Interviewer: The target is a NIPSNAP domain-containing protein from Protostomia.

Target sequence: MALSSKETVYEIQFHAVKPEYMEEYINQFSTFQQLMKEKDTGAELVGSFTVEIGDQDEAVHLWSYSGGYPVLNKANTIYRTDADFLEFRKKRNMMLRSRRNQILLAFSFWPPIQPREPSHIYELRTYTLKPGTMYEWGNCWAKGIKYRQYNNEPVAGFFSQIGDLSRCEHIWAYKDLQTRKETREAAWNRPGWDECVSYTVPLIRHMKSRILIPTPFSPLQ

Starting binder: MDFSKFSDEELEDEAEYVIDRIMNDDSDDSEEDEDEFSRDLRKFIEHLKDNGHRKLKRELLNQFF

This is the structural model for those sequences.
């Protein structure tokens, strides 16, 4: 089974923001994401968030590059050479403690990412897997993801191509934390969920969870 | 590891260790140590399944998904 059937590549960005600059940072990033569109970079913002629970003082941005690496290369060239982006980077760098990113592919079995109307909270679950087990992970989740679908909770599922390797990023949407609890518990009443979890948990080397709140300009609300 | 010799309290402690190891451990473990952990965890889950520890197994596994 092919883990990904699309040429689109994704980028997830983690920006550790100095707390005193968070409000200004969000305002500046709002302008920046418009410039990415106005400059015809080919990059599209899929979602933009701040971390409410977990690694606080962090922003998480998800981008898509339809057309794959040629589009990513075009966007990077414009980003590195354009005077407006040079100016943005000077301002942004003063507001951050650090930056991380990864280039990802989407799992073929995950539902397509669609814009959402308010109001959702999101959960980003980051898994570092035992090397060489990404196909096992994907094959099990392809069978198991249906047990976690009640009200479009699965938003996106990705695996790394560049950056932290053997890494998966799963994004879920919920109305609130109580709904998250109830939905996750309800899966245990579906035959097959226990087997999926029992098989996949031993593949995990490390994991992290973040509760995300969308920024005002995020397409995922 | 032979989980058939663990008391209920020791099984609960092992579940807490597994959760802590995967979610909170920031150590520089070797590939050999990580592989052994993964094998022991698979044995642990099978032991819980085979010996009627359904509540503990569910509590453990629900942490990860």
């Amino acid at each position: 089974m092919a883990l990904s059937s699309k040429e689109t590549v994704y980028e997830i960005q983690f920006h550790a923001v100095k707390p005193e600059y968070m409000e200004e940072y969000i305002n500046q990033f709002s302008t920046f994401q418009q410039l990415m569109k106005e400059k015809d970079t080919g990059a599209e913002l899929v979602g933009s968030f701040t971390v409410e629970i977990g690694d606080q003082d962090e922003a998480v941005h998800l981008w898509s590059y339809s057309g794959g690496y040629p589009v990513l290369n075009k966007a990077n060239t414009i980003y590195r050479t354009d005077a407006d982006f040079l100016e943005f980077r000077k301002k942004r760098n003063m507001m951050l403690r650090s930056r991380r990113n990864q280039i990802l592919l989407a799992f073929s079995f995950w539902p397509p990412i669609q814009p959402r109307e308010p109001s959702h909270i999101y959960e980003l679950r980051t898994y570092t897997l035992k090397p060489g087990t990404m196909y096992e992970w994907g094959n099990c989740w392809a069978k198991g993801i249906k047990y976690r679908q009640y009200n479009n909770e699965p938003v996106a599922g990705f695996f790394s191509q560049i950056g932290d390797l053997s890494r998966c990023e799963h994004i879920w949407a919920y109305k609130d934390l109580q709904t998250r609890k109830e939905t996750r518990e309800a899966a245990w009443n579906r035959p097959g969920w226990d087997e999926c979890v029992s098989y996949t948990v031993p593949l995990i080397r490390h994991m992290k969870s973040r509760i995300l709140i969308p920024t005002p300009f995020s397409p995922l609300q | 590891m032979d989980f058939s010799k663990f008391s209920d309290e020791e099984l609960e402690d092992e579940a807490e260790y597994v959760i802590d190891r995967i979610m909170n451990d920031d150590s520089d473990d070797s590939e050999e140590d990580e592989d052994e952990f993964s094998r022991d965890l698979r044995k642990f889950i099978e032991h819980l399944k085979d010996n009627g520890h359904r509540k503990l197994k569910r509590e453990l596994l629900n942490q990860f998904f």

All structures and outcomes here are computed predictions, not measurements.

The first trial puts glutamate in place of the binder's Asp35, which forms a salt bridge with target Arg205. What happens?

Designer: The ranking holds steady, so aspartate stays. Glutamate pairs with target Lys130 as well as Arg205, to no evident benefit.

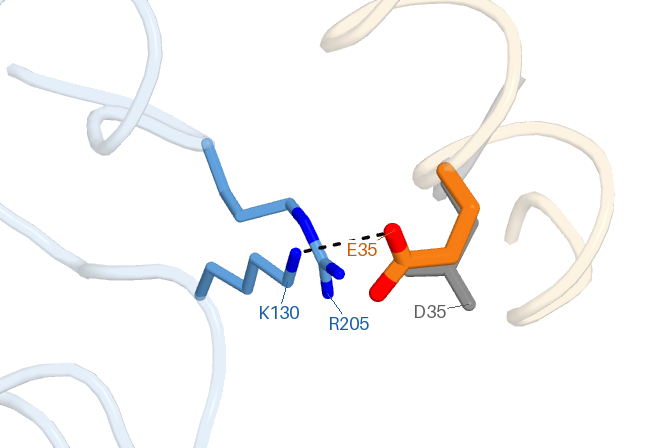
Glutamate in place of Asp35 near Lys130 and Arg205, with the old side chain gray, the new orange and target residues blue. Dashes in these pictures mark polar contacts in a single prediction; the description keeps to bonds found in a majority of the models.

Interviewer: What about valine in place of the binder's last residue, Phe65, which nestles among target groups including Tyr127, Trp141, Trp193 and Val197?

Designer: It ranks better and becomes the parent sequence. Valine still touches Trp141, Trp193 and Val197, and its backbone gains a hydrogen bond to target Arg125. A smaller residue may let the chain end settle more easily.

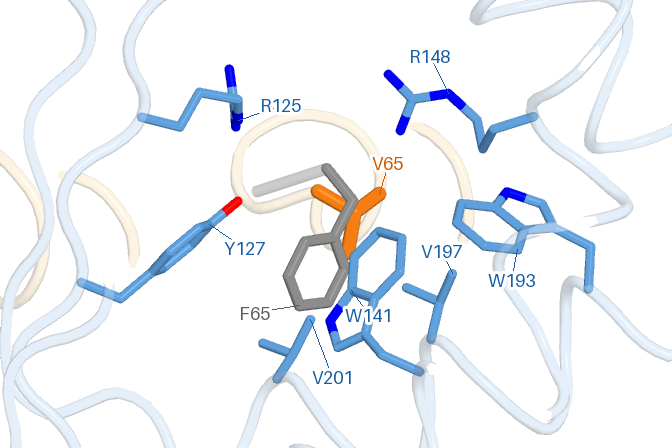
Valine in place of Phe65, with target residues including Arg125, Trp141, Trp193 and Val197.

Interviewer: And aspartate in place of binder Glu59, which has no lasting target contact?

Designer: Little changes, and glutamate stays. Aspartate doesn't engage the target either.

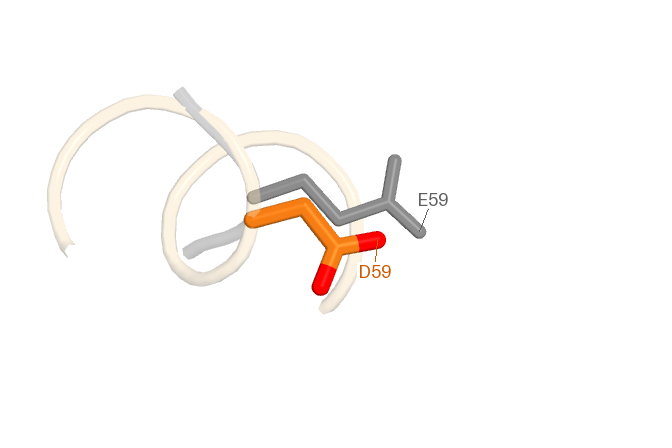
Aspartate in place of Glu59, with no target residue near enough to draw.

Interviewer: Binder Phe64, in the third helix, rests against target Val201 and Met207. What does serine do there?

Designer: It ranks far worse and is dropped. The binder can no longer be placed reliably, probably because a small polar side chain cannot cover that hydrophobic patch.

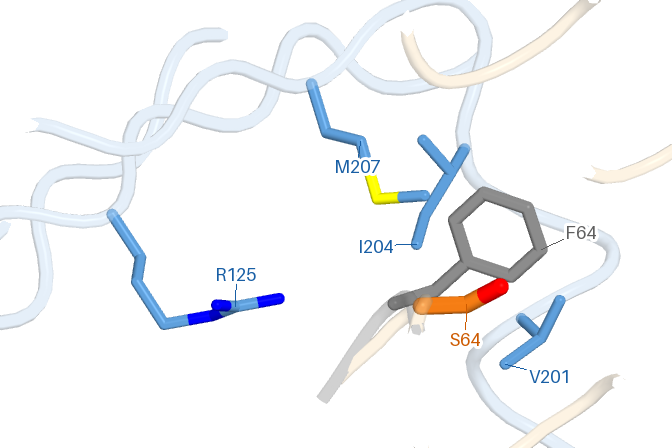
Serine in place of Phe64, with the target's Arg125, Val201, Ile204 and Met207.

Interviewer: Next is glutamine in place of binder Leu61, which lies against target Trp188, Val197, Ser198 and Val201.

Designer: That ranks worse, so leucine remains. Glutamine keeps those contacts except Ser198, but its polar amide likely suits this greasy surface poorly.

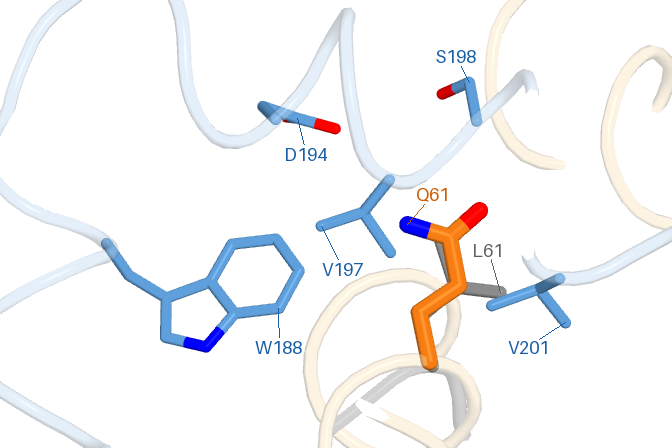
Glutamine in place of Leu61, with target residues including Trp188, Val197, Ser198 and Val201.

Interviewer: Ile22, in the binder's first helix, touches target His206 and Met207 and shares a backbone hydrogen bond with the latter. How does methionine fare?

Designer: Worse, and it is discarded. Methionine touches target Ile204 instead, and the backbone bond disappears. Branched isoleucine may hold this segment in position better.

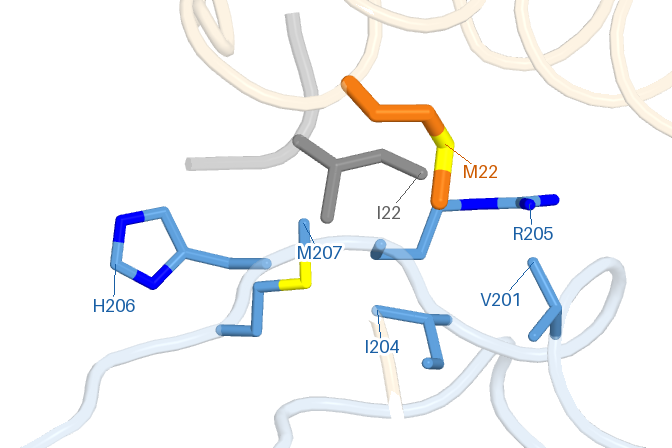
Methionine in place of Ile22, with target residues including Ile204, His206 and Met207.

Interviewer: Now serine in place of binder Val65, which contacts the target's Trp141, Trp193 and Val197?

Designer: The two rank about level, and valine stays. Serine loses Trp141 but keeps backbone bonds to target Arg125 and Arg184, suggesting that the backbone matters more here than side-chain bulk.

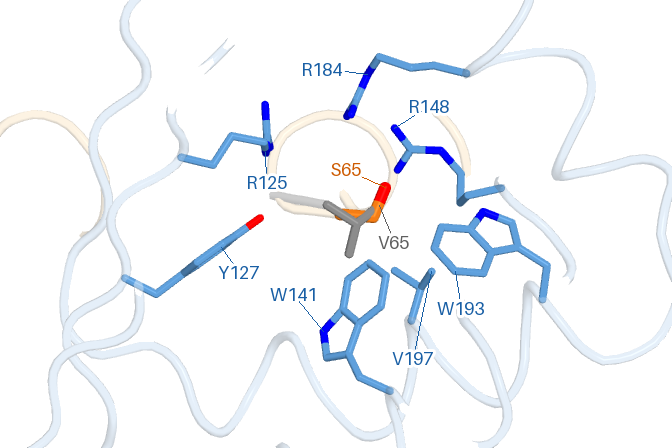
Serine in place of Val65, with target residues including Arg125, Trp141, Arg184 and Trp193.

Interviewer: What of leucine in place of binder Phe64, the residue against target Val201 and Met207?

Designer: This ranks better and gives a new parent sequence. Leucine keeps Val201, and its backbone bonds to target Arg125, while binder Val65 takes over its bond to target Tyr127. Given the serine result, the site seems to need hydrophobic bulk but no ring.

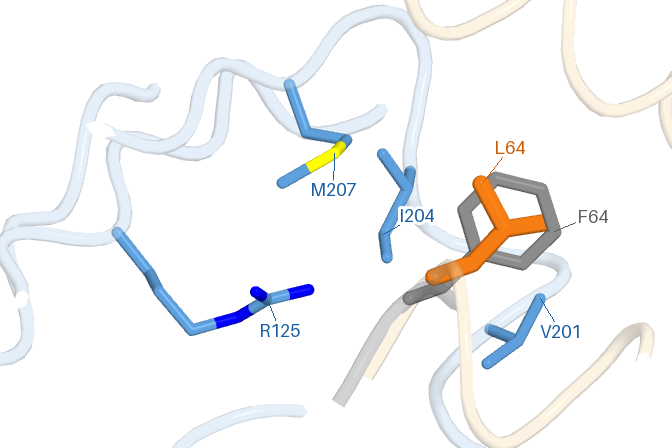
Leucine in place of Phe64, with the target's Arg125, Val201, Ile204 and Met207.

Interviewer: Binder Arg58 leans on target Trp188. Suppose it becomes glutamate?

Designer: The ranking hardly moves, and arginine is retained. Glutamate still meets Trp188, and the like charge of nearby target Asp194 seems tolerated.

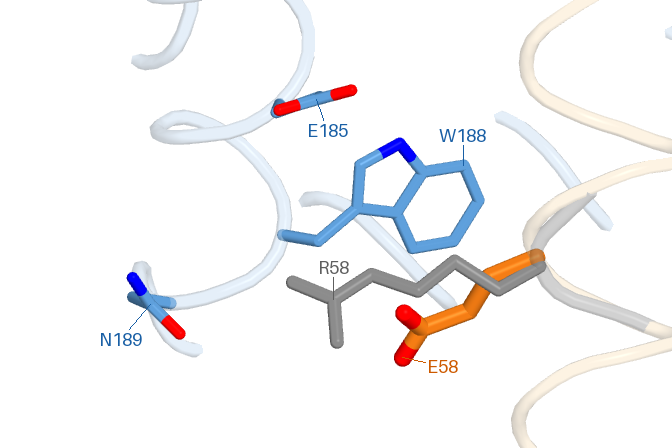
Glutamate in place of Arg58, with the target's Glu185, Trp188 and Asn189.

Interviewer: And glutamine in place of binder Arg21, which only grazes target Arg205 and His206?

Designer: It ranks worse and is set aside. Glutamine still brushes Arg205, while the binder's tail loses backbone bonds to target Arg125 and Tyr127. The local contacts don't explain why.

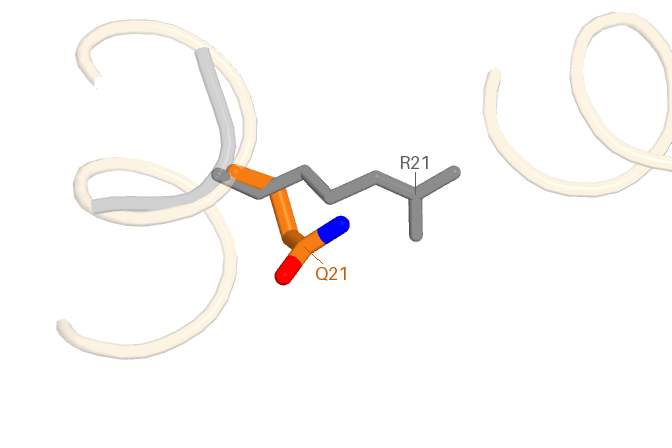
Glutamine in place of Arg21, with no target residue near enough to draw.

Interviewer: The next trial combines proline in place of Asp25, lysine in place of Glu34 and glutamate in place of Ser38. On the target, Asp25 skims His206, Glu34 rests on Arg205, and Ser38 just reaches Pro202 and Arg205.

Designer: Together they rank better, and all enter the parent sequence. Pro25 sits against His206, and Lys34 stays on Arg205. Glu38 touches Pro202 and forms salt bridges with target Lys130 and Arg205, while binder Asp35 loses its bridge to Lys130. An acid plausibly suits that basic patch, but no mutation can be credited alone.

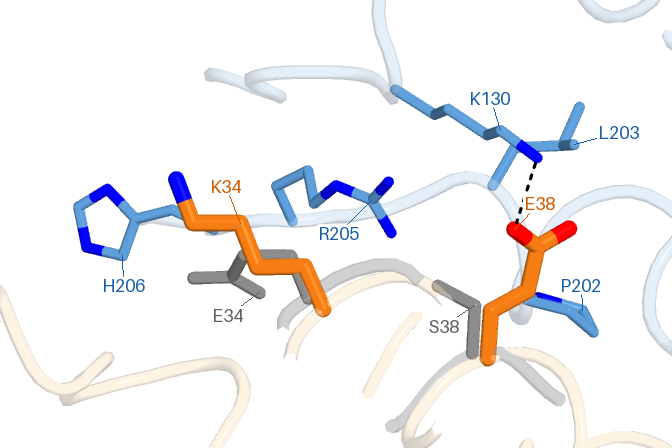
Glutamate in place of Ser38 and lysine in place of Glu34, with target residues including Lys130, Pro202 and Arg205.

Interviewer: Then come phenylalanine in place of Met23, glutamate in place of Asp33 and leucine in place of Lys57. Met23 touches target Met207 and bonds through its backbone to target His206, Asp33 has no stable contact, and Lys57 pairs with target Asp194.

Designer: The combination ranks far worse and is rejected. Phe23 keeps the same contacts and Glu33 makes none, while Leu57 gives up the salt bridge. That loss may contribute, but the effects can't be separated.

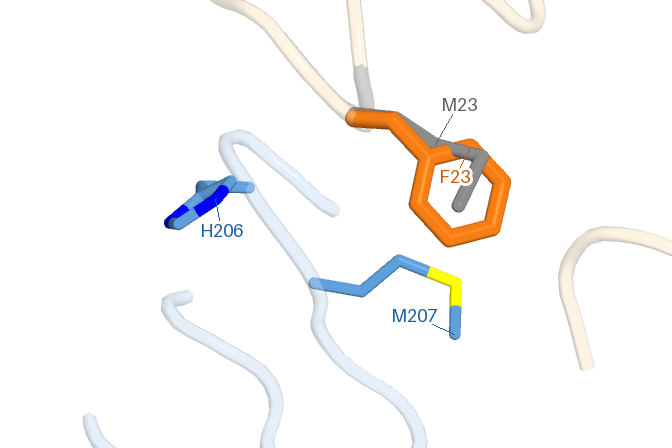
Phenylalanine in place of Met23, with the target's His206 and Met207.

Interviewer: What about just leucine in place of binder Met23, beside target His206 and Met207?

Designer: The design ranks worse, so methionine stays. Leucine still touches Met207, but the backbone bonds from binder positions 22 and 23 vanish. Flexible methionine may fit without displacing the backbone.

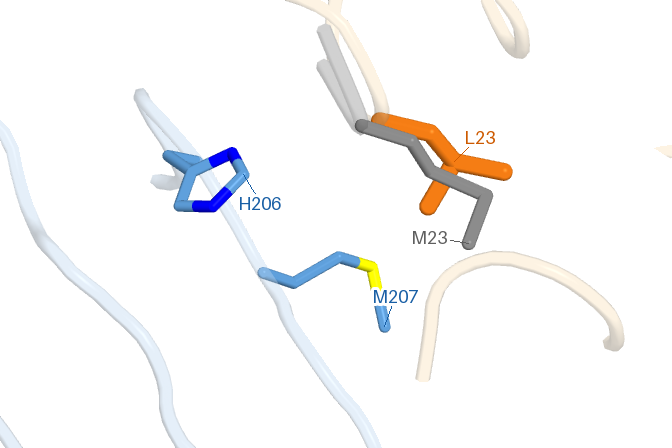
Leucine in place of Met23, with the target's His206 and Met207.

Interviewer: And leucine in place of binder Arg58, which here touches target Trp188 and hydrogen-bonds to the backbone of target Glu185?

Designer: There is no real difference, and arginine remains. Leucine loses the bond but, like glutamate, keeps Trp188, so charge appears unimportant here.

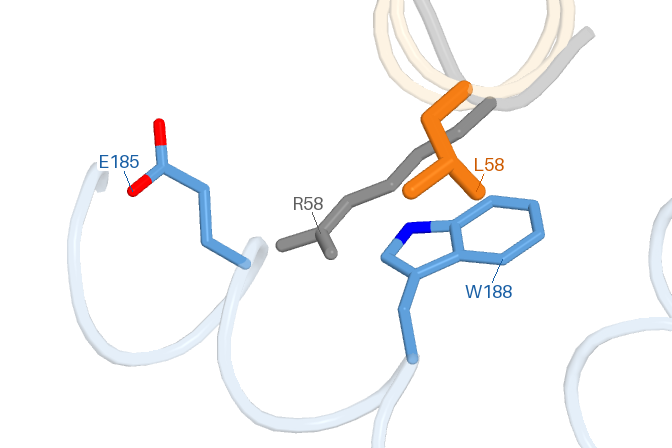
Leucine in place of Arg58, with the target's Glu185 and Trp188.

Interviewer: How about alanine in place of binder Leu61, which covers target Trp188, Val197, Ser198 and Val201?

Designer: It ranks far worse, and leucine is kept. Alanine no longer reaches Ser198 or Val201. Taken with glutamine, this suggests that both size and hydrophobicity count.

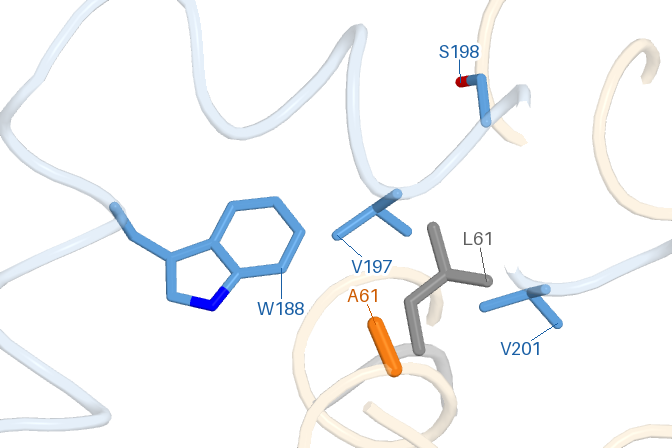
Alanine in place of Leu61, with the target's Trp188, Val197, Ser198 and Val201.

Interviewer: Which design is best overall?

Designer: The one carrying Pro25, Lys34, Glu38, Leu64 and Val65. It ranks far better than the start, with a confidently predicted interface.

Final binder: MDFSKFSDEELEDEAEYVIDRIMNPDSDDSEEDKDEFERDLRKFIEHLKDNGHRKLKRELLNQLV

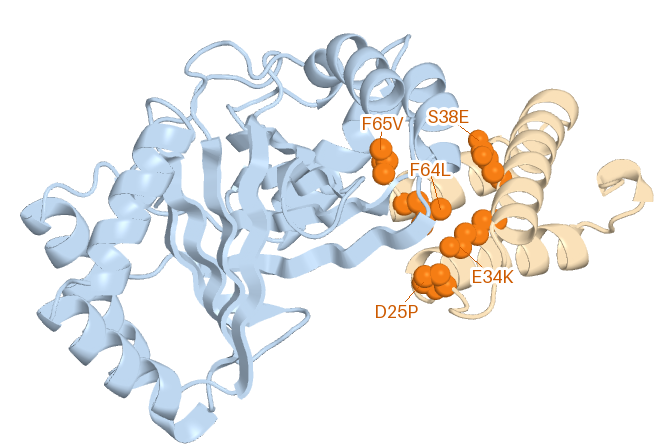
The final complex, with the target pale blue, the binder pale orange and side chains that differ from the start as orange spheres.

Interviewer: What does this target want from a binder?

Designer: The predictions favor leucines at binder positions 61 and 64, covering the target's hydrophobic surface around Trp188, Val197 and Val201. They favor Ile22 and Met23 beside target His206 and Met207, and a compact residue at 65 whose backbone reaches target Arg125 and Arg184. Acids at 35 and 38 complement target Arg205 and Lys130, though Glu38 is supported only alongside Pro25 and Lys34. Arg21 is worth keeping and, less certainly, Lys57, while position 58 is tolerant. The predictions argue against small or polar residues at 61 and 64, and against swaps that disturb the backbone bonds at 22 and 23.